# Fitting an antibody Fv to a cyanobacterial HicB-like antitoxin

A surface that mixes acidic and hydrophobic side chains poses a chemical problem: a binder must cover the nonpolar parts without leaving nearby carboxylates short of water or polar partners. The target here, a HicB-like antitoxin domain-containing protein from Cyanobacteriota, has such a surface. All structures and binding effects described are computed predictions, with no experimental measurement behind them.

Target sequence: MNYRYSLLIQWSEEDKLYLVTLPEFAQLAMQPCSYGHSYEEAIANAQEAIAGYLEYCQEEGLTPPSPSSVAA

Starting antibody Fv: VH: EVQLVQSGAEVKKPGESLKISCKGSGYTFTYVEIGWVRQMPGKGLEWMGIIDIRNSDTRYSPSFQGQVTISADKSITTAYLQWSSLKASDTAMYYCARRFKYFPLLRKFLWGQGTLVTVSS VL: DIVMTQTPLSSPVTLGQPASISCRSSQSLYGLIFRNSLSWLQQRPGQPPRLLIYEASNRASGVPDRFSGSGAGTDFTLKISRVEAEDVGVYYCMQTFQLPFTFGGGTKVEIK

The two are predicted to dock like this:
Amino acid sequence: MNYRYSLLIQWSEEDKLYLVTLPEFAQLAMQPCSYGHSYEEAIANAQEAIAGYLEYCQEEGLTPPSPSSVAA
Amino acid sequence: EVQLVQSGAEVKKPGESLKISCKGSGYTFTYVEIGWVRQMPGKGLEWMGIIDIRNSDTRYSPSFQGQVTISADKSITTAYLQWSSLKASDTAMYYCARRFKYFPLLRKFLWGQGTLVTVSS
Amino acid sequence: DIVMTQTPLSSPVTLGQPASISCRSSQSLYGLIFRNSLSWLQQRPGQPPRLLIYEASNRASGVPDRFSGSGAGTDFTLKISRVEAEDVGVYYCMQTFQLPFTFGGGTKVEIK
Repeated sequence: MNYRYSLLIQWSEEDKLYLVTLPEFAQLAMQPCSYGHSYEEAIANAQEAIAGYLEYCQEEGLTPPSPSSVAA
Repeated sequence: EVQLVQSGAEVKKPGESLKISCKGSGYTFTYVEIGWVRQMPGKGLEWMGIIDIRNSDTRYSPSFQGQVTISADKSITTAYLQWSSLKASDTAMYYCARRFKYFPLLRKFLWGQGTLVTVSS
Repeated sequence: DIVMTQTPLSSPVTLGQPASISCRSSQSLYGLIFRNSLSWLQQRPGQPPRLLIYEASNRASGVPDRFSGSGAGTDFTLKISRVEAEDVGVYYCMQTFQLPFTFGGGTKVEIK
């Protein structure tokens, strides 16, 4: 699972969790995509969320957002 | 055409075992959770528990913990609900419901058609 | 467990007139991840439940615009602007904020 999507991990005092957003998905209004009680858990859950969304796109014939890249 | 297809109606006697199924149809993705809901005759809906199809992580409502077993076979996108020893009070309609595990807009439940279980002497 | 209190239990309505169903939760259903995690379900006679509204106010695909949901936190309302014969059935609110998920007691909508 070597995805190239960006992850933004922010602490939510309201939820007492780290929330994960995917900046490339902003126009899909599907944020936050996942959460966790630690950075490690939040990242693992985000990778699973990405995998699930890509599988959903494949089944529905939808085109997922392209990963952003930092020019070399 | 995406749907949940449940196994057929069952007529059983008290003390017998039973395993009913809920199969995803029209999709192959496995990042889903399947919940089970009981509806006793003439009554409302009761949440029984939910299972993550991929890793079998299962969470039961307290009143159903130890009363039923929820399991899954991800290779065929199927969840199961089973009793080791049925009681007359298990007579009910049983529904399964599926949602995606992540992304809020994808977490909407899709409902199966129901399986009627009748337990009588 | 989050308790969902639904009123009325029965809503006899003249065809073409509005209906309103209330649901109150024992704690707030709002969070940044799941927002107002309140769904409305329709169960027509002899049929399985059907999703009408999710996240308190969003209509599910294929649901007519005469159905609308509103509310936040602990108080939620489902409205049917003009009841049609096909709207007869039992309506449930369902919280999906935390496990175990729980349902309101149901409201039977019928034509009088």

Binder residues are marked VH or VL, and residues without a chain label belong to the target. Numbering runs sequentially along each chain and follows no antibody scheme. Each mutant is compared with the parent sequence, meaning the best design up to that point.

## The first loops of VH and VL

Q: What does VH Y31N do in CDR-H1?

A: The modelled interaction gets weaker, so tyrosine stays. Asparagine trades a broad aromatic ring for a short amide, but neither design can be placed reliably on the target, and no particular contact can be blamed.

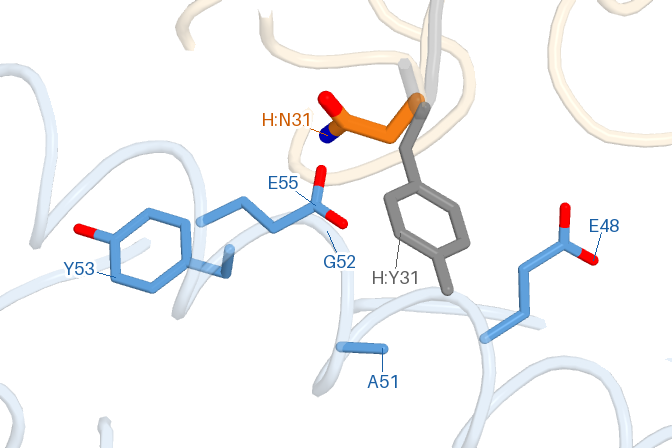
VH Y31N is shown with target Glu48, Ala51 and Glu55, with the old side chain gray, the new one orange and target residues blue. Only one of the repeated predictions is pictured each time, with dashes for its possible hydrogen bonds; the text follows the consensus of the predictions, so the two can differ.

Q: How does the pair VH Y27A and VH Y31F fare?

A: Predicted binding is about the same, and neither replacement is kept. Phenylalanine preserves the ring that asparagine lacks, which may matter at VH position 31. With the binding pose still uncertain and another tyrosine removed alongside, that inference is tentative.

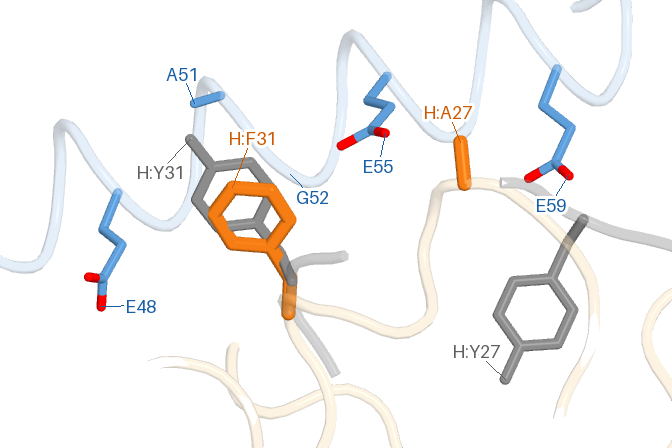
VH Y31F and VH Y27A appear with target Glu48, Gly52, Glu55 and Glu59.

Q: What follows from VL G31S in CDR-L1?

A: The modelled interaction gets stronger, and this mutant becomes the parent sequence. The complex now has a credible pose, with VL Ser31 just reaching Glu14 and Asp15 in a target loop. Such light contact explains little, though serine may help by restricting a backbone that glycine leaves flexible.

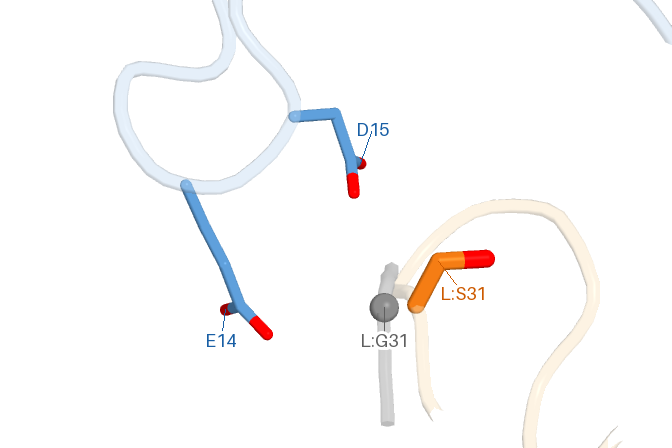
VL G31S is shown with target Glu14 and Asp15.

## The acidic helix and its surroundings

Q: What happens with VH T28H in CDR-H1 and VH F100R in CDR-H3?

A: Together they strengthen the modelled interaction, and both are carried forward. VH Phe100 lies against Gly52 and Tyr56, whereas arginine packs against Glu55 and Tyr56 and forms salt bridges with Glu55 and Glu59. VH Thr28 only grazes Glu55, while histidine rests on Glu55 and Gln58 and hydrogen-bonds to the latter.

Elsewhere, VH Arg54 pairs with Glu48 and VH Arg98 with Glu59, although VH Phe29 and VH Thr30 give up some helix contacts. Better charge matching is a likely contributor, but this mutant cannot separate the replacements.

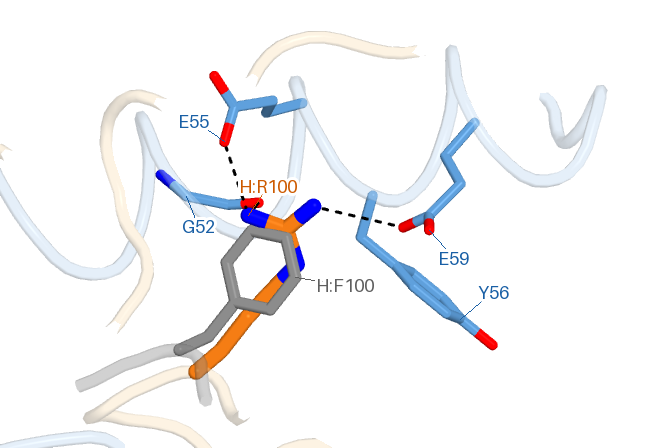
VH F100R appears with target Gly52, Glu55, Tyr56 and Glu59.

Q: What is the effect of VH F29S with VL L32T?

A: The modelled interaction becomes much weaker, and the pair is dropped. VH Ser29 hydrogen-bonds to Glu55, which phenylalanine hardly reaches, but VH His28 and VH Tyr31 lose contacts with that glutamate. VL Thr32 bonds to Glu14, replacing leucine's packing on Leu19 and backbone hydrogen bond to Asp15. The new polar contacts apparently fail to repay these losses.

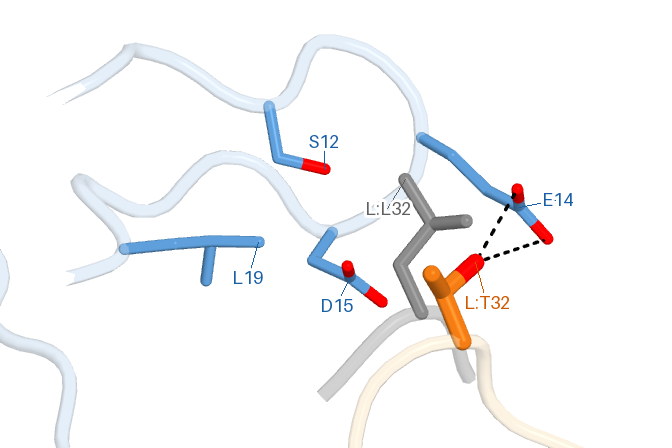
VL L32T is drawn with target Ser12, Glu14, Asp15 and Leu19.

Q: How do VH F103I and VL L32R affect the complex?

A: They weaken the modelled interaction greatly, leaving no reliable pose. In the parent sequence, VH Phe103 of CDR-H3 sits among Leu22, Phe25, Met30, Cys33, Ala49 and Tyr53, with a main-chain hydrogen bond to Cys33. Shorter, branched isoleucine may fill this pocket poorly, though the leucine that covers Leu19 is also gone.

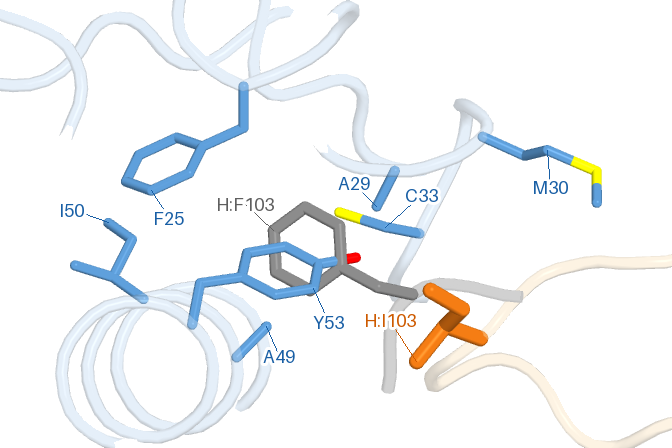
VH F103I is shown with target Phe25, Met30, Cys33, Ala49 and Tyr53.

Q: What comes of combining VH T30R and VL S31Y?

A: The result is a weaker modelled interaction. VH Arg30 makes a salt bridge to Glu55 in place of threonine's backbone hydrogen bond, and VL Tyr31 leans on Asp15, which serine only brushes. However, VH Arg54 loses its packing on Glu48 and VL Ile33 on Tyr35, so the larger side chains may disturb the wider fit.

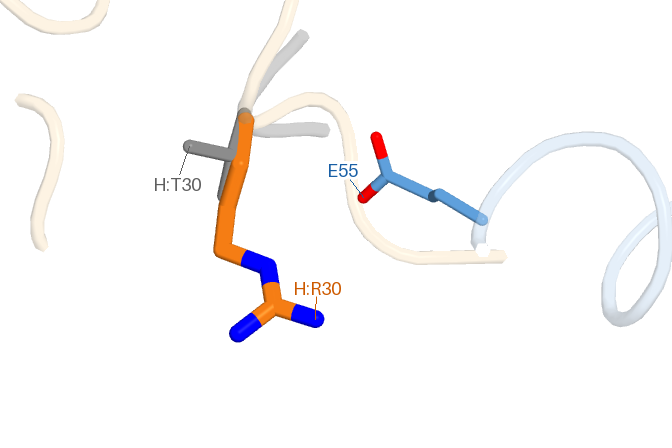
VH T30R appears with target Glu55.

Q: And VH H28S together with VH F103I?

A: The modelled interaction is far weaker, and the pose is again uncertain. The replacements remove the histidine that bonds to Gln58 and the ring that fills the pocket. Since both mutants containing VH F103I fare so badly, suspicion falls on it, although neither tests it alone.

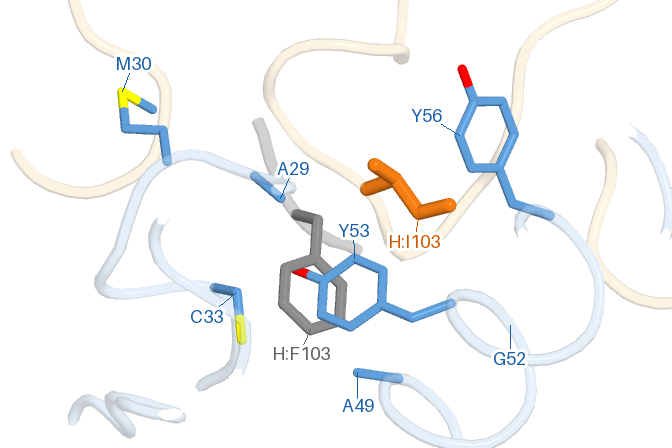
VH F103I is drawn with target Ala29, Met30, Cys33, Tyr53 and Tyr56.

Q: What does VH Y27T do on its own?

A: It weakens the modelled interaction. VH Tyr27 rests on Glu59, while threonine finds no lasting contact. VH Arg54 also loses its hold on Glu48, and VH Tyr102 its packing on Tyr35. The ring's reach seems useful in this pose, even though alanine, paired with VH Y31F, makes little difference in the poorly placed starting design.

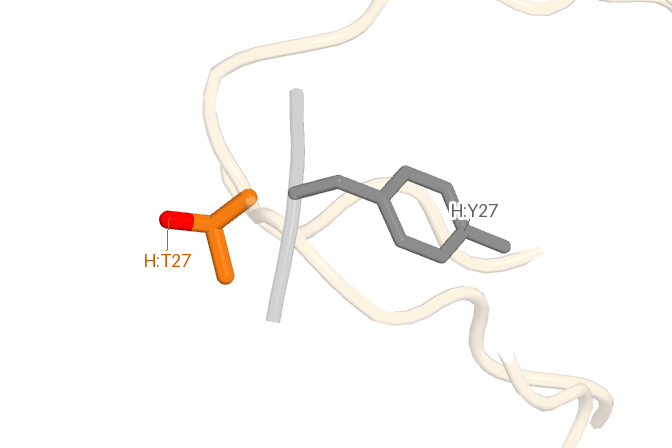
VH Y27T is shown with the old binder laid onto the new pose and no target residue near enough to draw.

Q: How does CDR-H3 respond to VH L106M?

A: Predicted binding gets weaker, so leucine remains. Methionine keeps leucine's contacts with Met30 and Tyr56 and adds Tyr53, so the contacts do not explain the decline. One possibility is the cost of ordering a more flexible side chain.

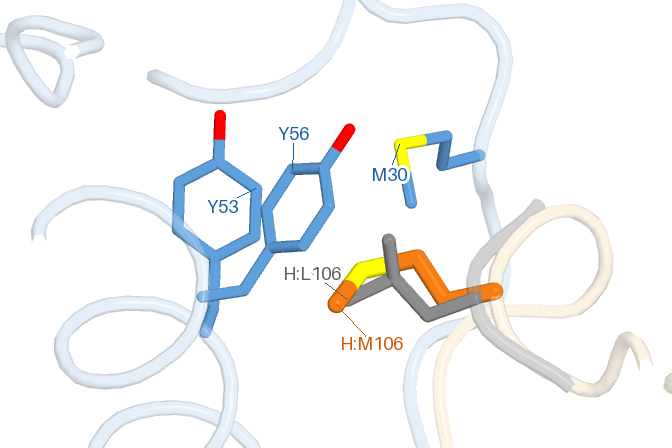
VH L106M appears with target Met30, Tyr53 and Tyr56.

## CDR-H1 at the edge of the site

Q: What about VH T30S with VL S31R?

A: The modelled interaction is essentially unchanged, and the parent sequence stands. VH Ser30 only skims Glu55, without threonine's backbone hydrogen bond. VL Arg31 brushes Glu14 and Asp15 but forms no salt bridge, a reminder that a positive charge near acids need not pair with them.

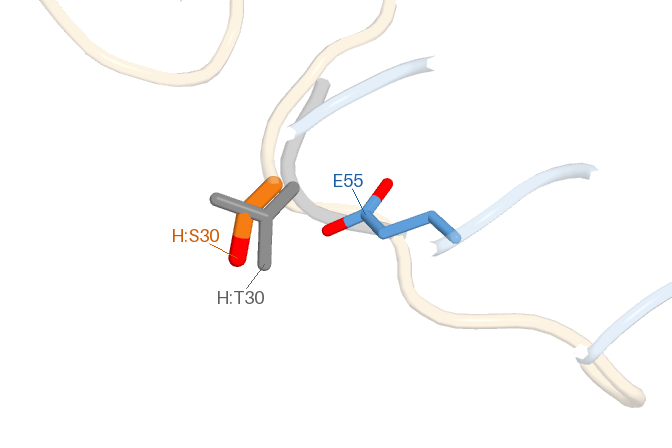
VH T30S is shown with target Glu55.

Q: Where do VH H28S and VL R35G lead?

A: They give a weaker modelled interaction and are set aside. VH Ser28 hydrogen-bonds to Glu55 but lacks histidine's contact with Gln58, and VL Gly35 loses arginine's faint touch on Gln31. The salt bridges from VH Arg98 to Glu59 and VH Arg100 to Glu55 also disappear, which may matter more than either local change.

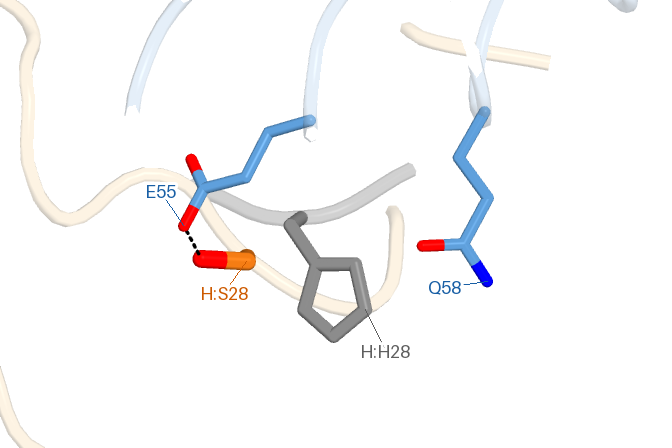
VH H28S is drawn with target Glu55 and Gln58.

Q: What is the outcome of VH F29G?

A: The modelled interaction grows stronger, and glycine joins the parent sequence. Old and new residues alike scarcely meet Glu55, so the effect looks indirect. VH Tyr27 gains packing on Glu55 and Gln58, and VH Lys101 pairs with Glu48, while VH His28 stops packing on Glu55 and VH Arg54 leaves Glu48. Glycine may let the loop settle differently along the helix.

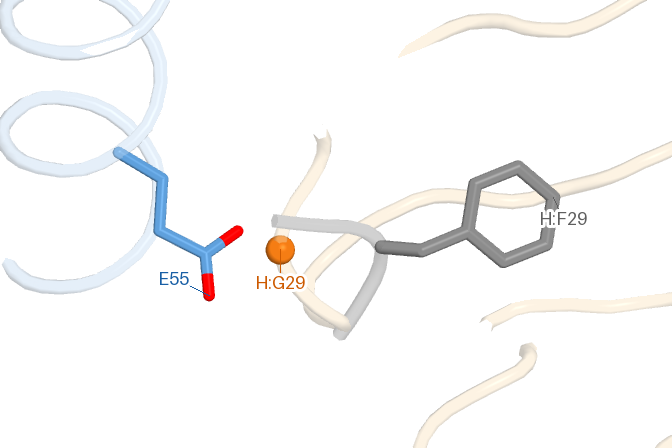
VH F29G appears with target Glu55.

Q: How does VH H28N compare?

A: Predicted binding stays about level, and histidine is retained. In this parent sequence VH His28 only grazes Glu55 and Glu59, and asparagine makes no persistent contact. The position now seems to contribute little, and even the accompanying loss of VH Tyr27 packing on Glu55 and Gln58 has no clear cost.

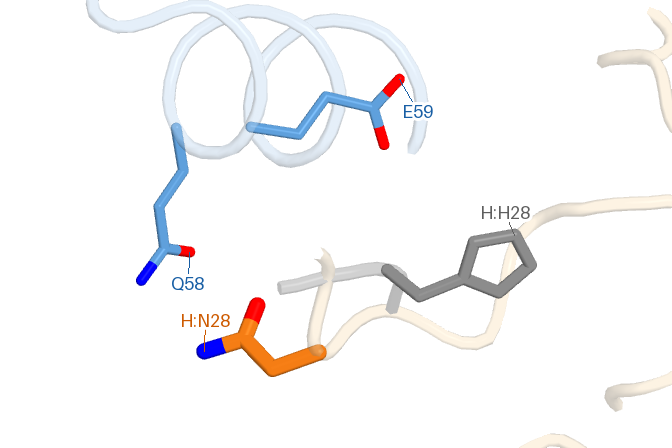
VH H28N is shown with target Gln58 and Glu59.

## CDR-H3 and the neighbouring CDR-L1

Q: What happens when VH L105G accompanies VL I33A?

A: The modelled interaction gets stronger, and both replacements are kept. VL Ile33 lies against Leu19, Pro32 and Tyr35, whereas alanine sits on Asp15 and makes a backbone hydrogen bond to it. VL Ser31 gains a hydrogen bond to Asp15, and VL Leu32 gains a backbone bond to Glu14 while leaving Leu19.

In CDR-H3, VH Gly105 retains only a trace of leucine's contact with Met30, and VH Phe103 exchanges Met30 for Ala29. Smaller side chains may let CDR-L1 engage the acidic loop more closely, but the credit belongs to the pair.

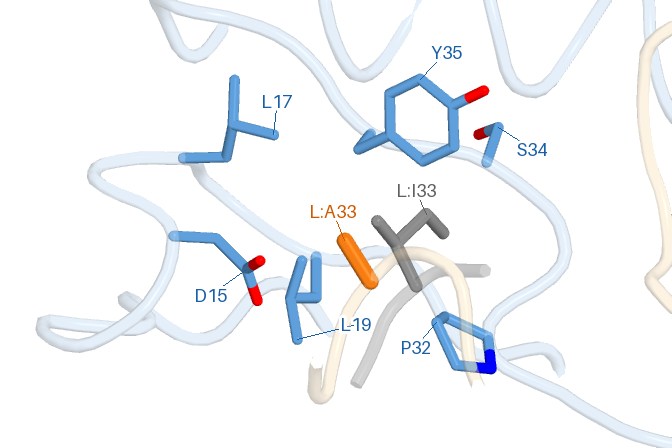
VL I33A is drawn with target Asp15, Leu19, Pro32 and Tyr35.

Q: What does VH R100L change?

A: It makes the modelled interaction much weaker. Leucine still touches Tyr56 but cannot form arginine's salt bridges to Glu55 and Glu59, and VH Tyr31 loses its backbone bond to Glu55. Taken with the earlier phenylalanine here, this single replacement suggests that nonpolar bulk is no substitute for a long, positively charged side chain.

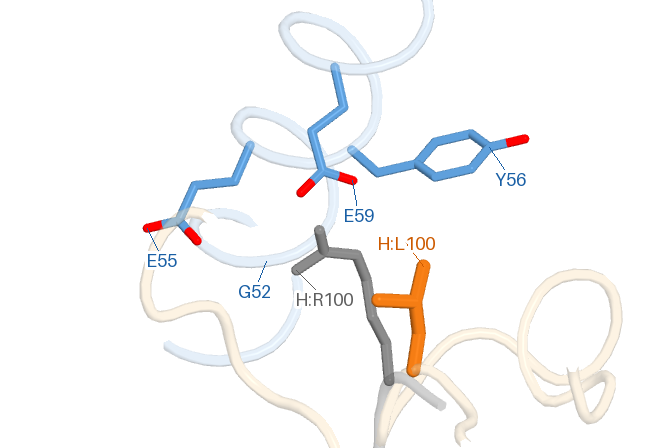
VH R100L appears with target Gly52, Glu55, Tyr56 and Glu59.

Q: How does the mutant with VH Y102S and VL R35N fare?

A: Its modelled interaction is far weaker. VH Tyr102 spans Ser34, Tyr35, Asn45, Glu48 and Ala49 and hydrogen-bonds to Asn45. Serine instead touches Gly52 and bonds to the backbone of Ala49 and Tyr53. VL Asn35 loses arginine's bond to the Gln31 backbone, and salt bridges from VH Arg98 to Glu59 and VH Arg100 to Glu55 break. Losing the ring may displace CDR-H3, though either replacement could contribute.

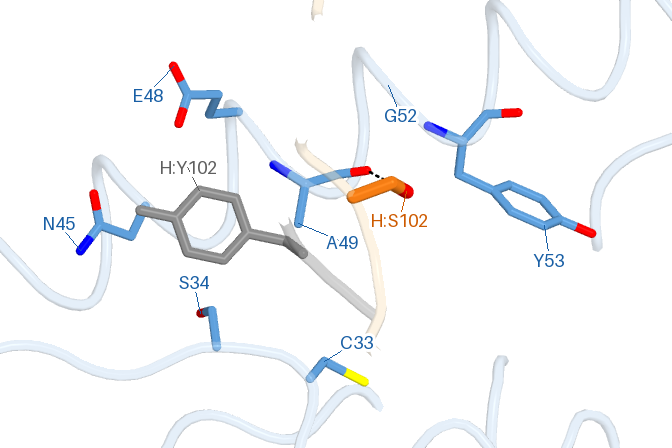
VH Y102S is shown with target Ser34, Asn45, Ala49, Gly52 and Tyr53.

Q: What does the added hydroxyl of VH F103Y do?

A: The modelled interaction weakens sharply, and phenylalanine stays. Tyrosine keeps the main-chain bond to Cys33, touches Met30 and adds a hydrogen bond to the Ala49 backbone, yet loses Leu22, Phe25 and Ala29. VH Arg100 also lets go of Glu55. The nonpolar pocket probably cannot take the hydroxyl without shifting the ring and its loop.

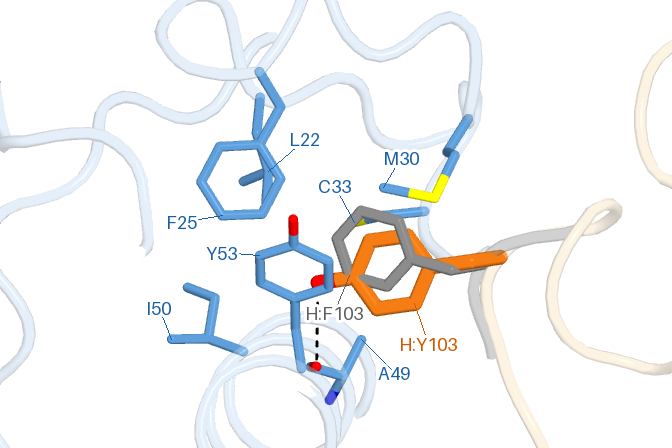
VH F103Y is drawn with target Leu22, Phe25, Cys33, Ala49 and Tyr53.

## The interface as a whole

The best design carries VH T28H, F29G, F100R and L105G, with VL G31S and I33A. Its modelled interaction is far stronger than that of the start, and its interface is predicted with confidence.

Final sequence: VH: EVQLVQSGAEVKKPGESLKISCKGSGYHGTYVEIGWVRQMPGKGLEWMGIIDIRNSDTRYSPSFQGQVTISADKSITTAYLQWSSLKASDTAMYYCARRRKYFPGLRKFLWGQGTLVTVSS VL: DIVMTQTPLSSPVTLGQPASISCRSSQSLYSLAFRNSLSWLQQRPGQPPRLLIYEASNRASGVPDRFSGSGAGTDFTLKISRVEAEDVGVYYCMQTFQLPFTFGGGTKVEIK

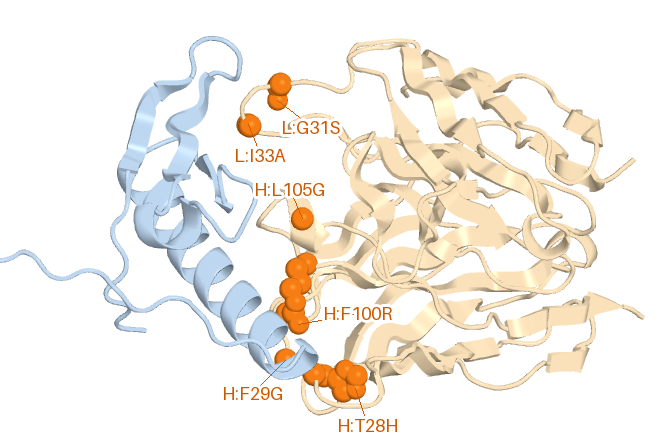
The final complex has the target in pale blue, the binder in pale orange and side chains that differ from the start as orange spheres.

The predictions favor a binder centred on CDR-H3. VH Phe103 supplies a nonpolar ring for the pocket lined by Leu22, Phe25 and Tyr53, VH Tyr102 spans strand and helix, and leucine suits VH position 106 better than methionine. The helix's acids call for positive partners: VH Arg100 for Glu55 and Glu59, supported by VH Arg98 at Glu59 and VH Lys101 at Glu48.

Around this core, the predictions favor aromatic rings at VH positions 27 and 31 and glycine at VH 29. They also favor serine at VL 31 and, as a pair, small residues at VH 105 and VL 33, with CDR-L1 hydrogen-bonding to Glu14 and Asp15. They argue against tyrosine, and probably isoleucine, at VH 103, against a hydrophobic residue at VH 100, and against gaining a local hydrogen bond or salt bridge at the expense of the surrounding fit.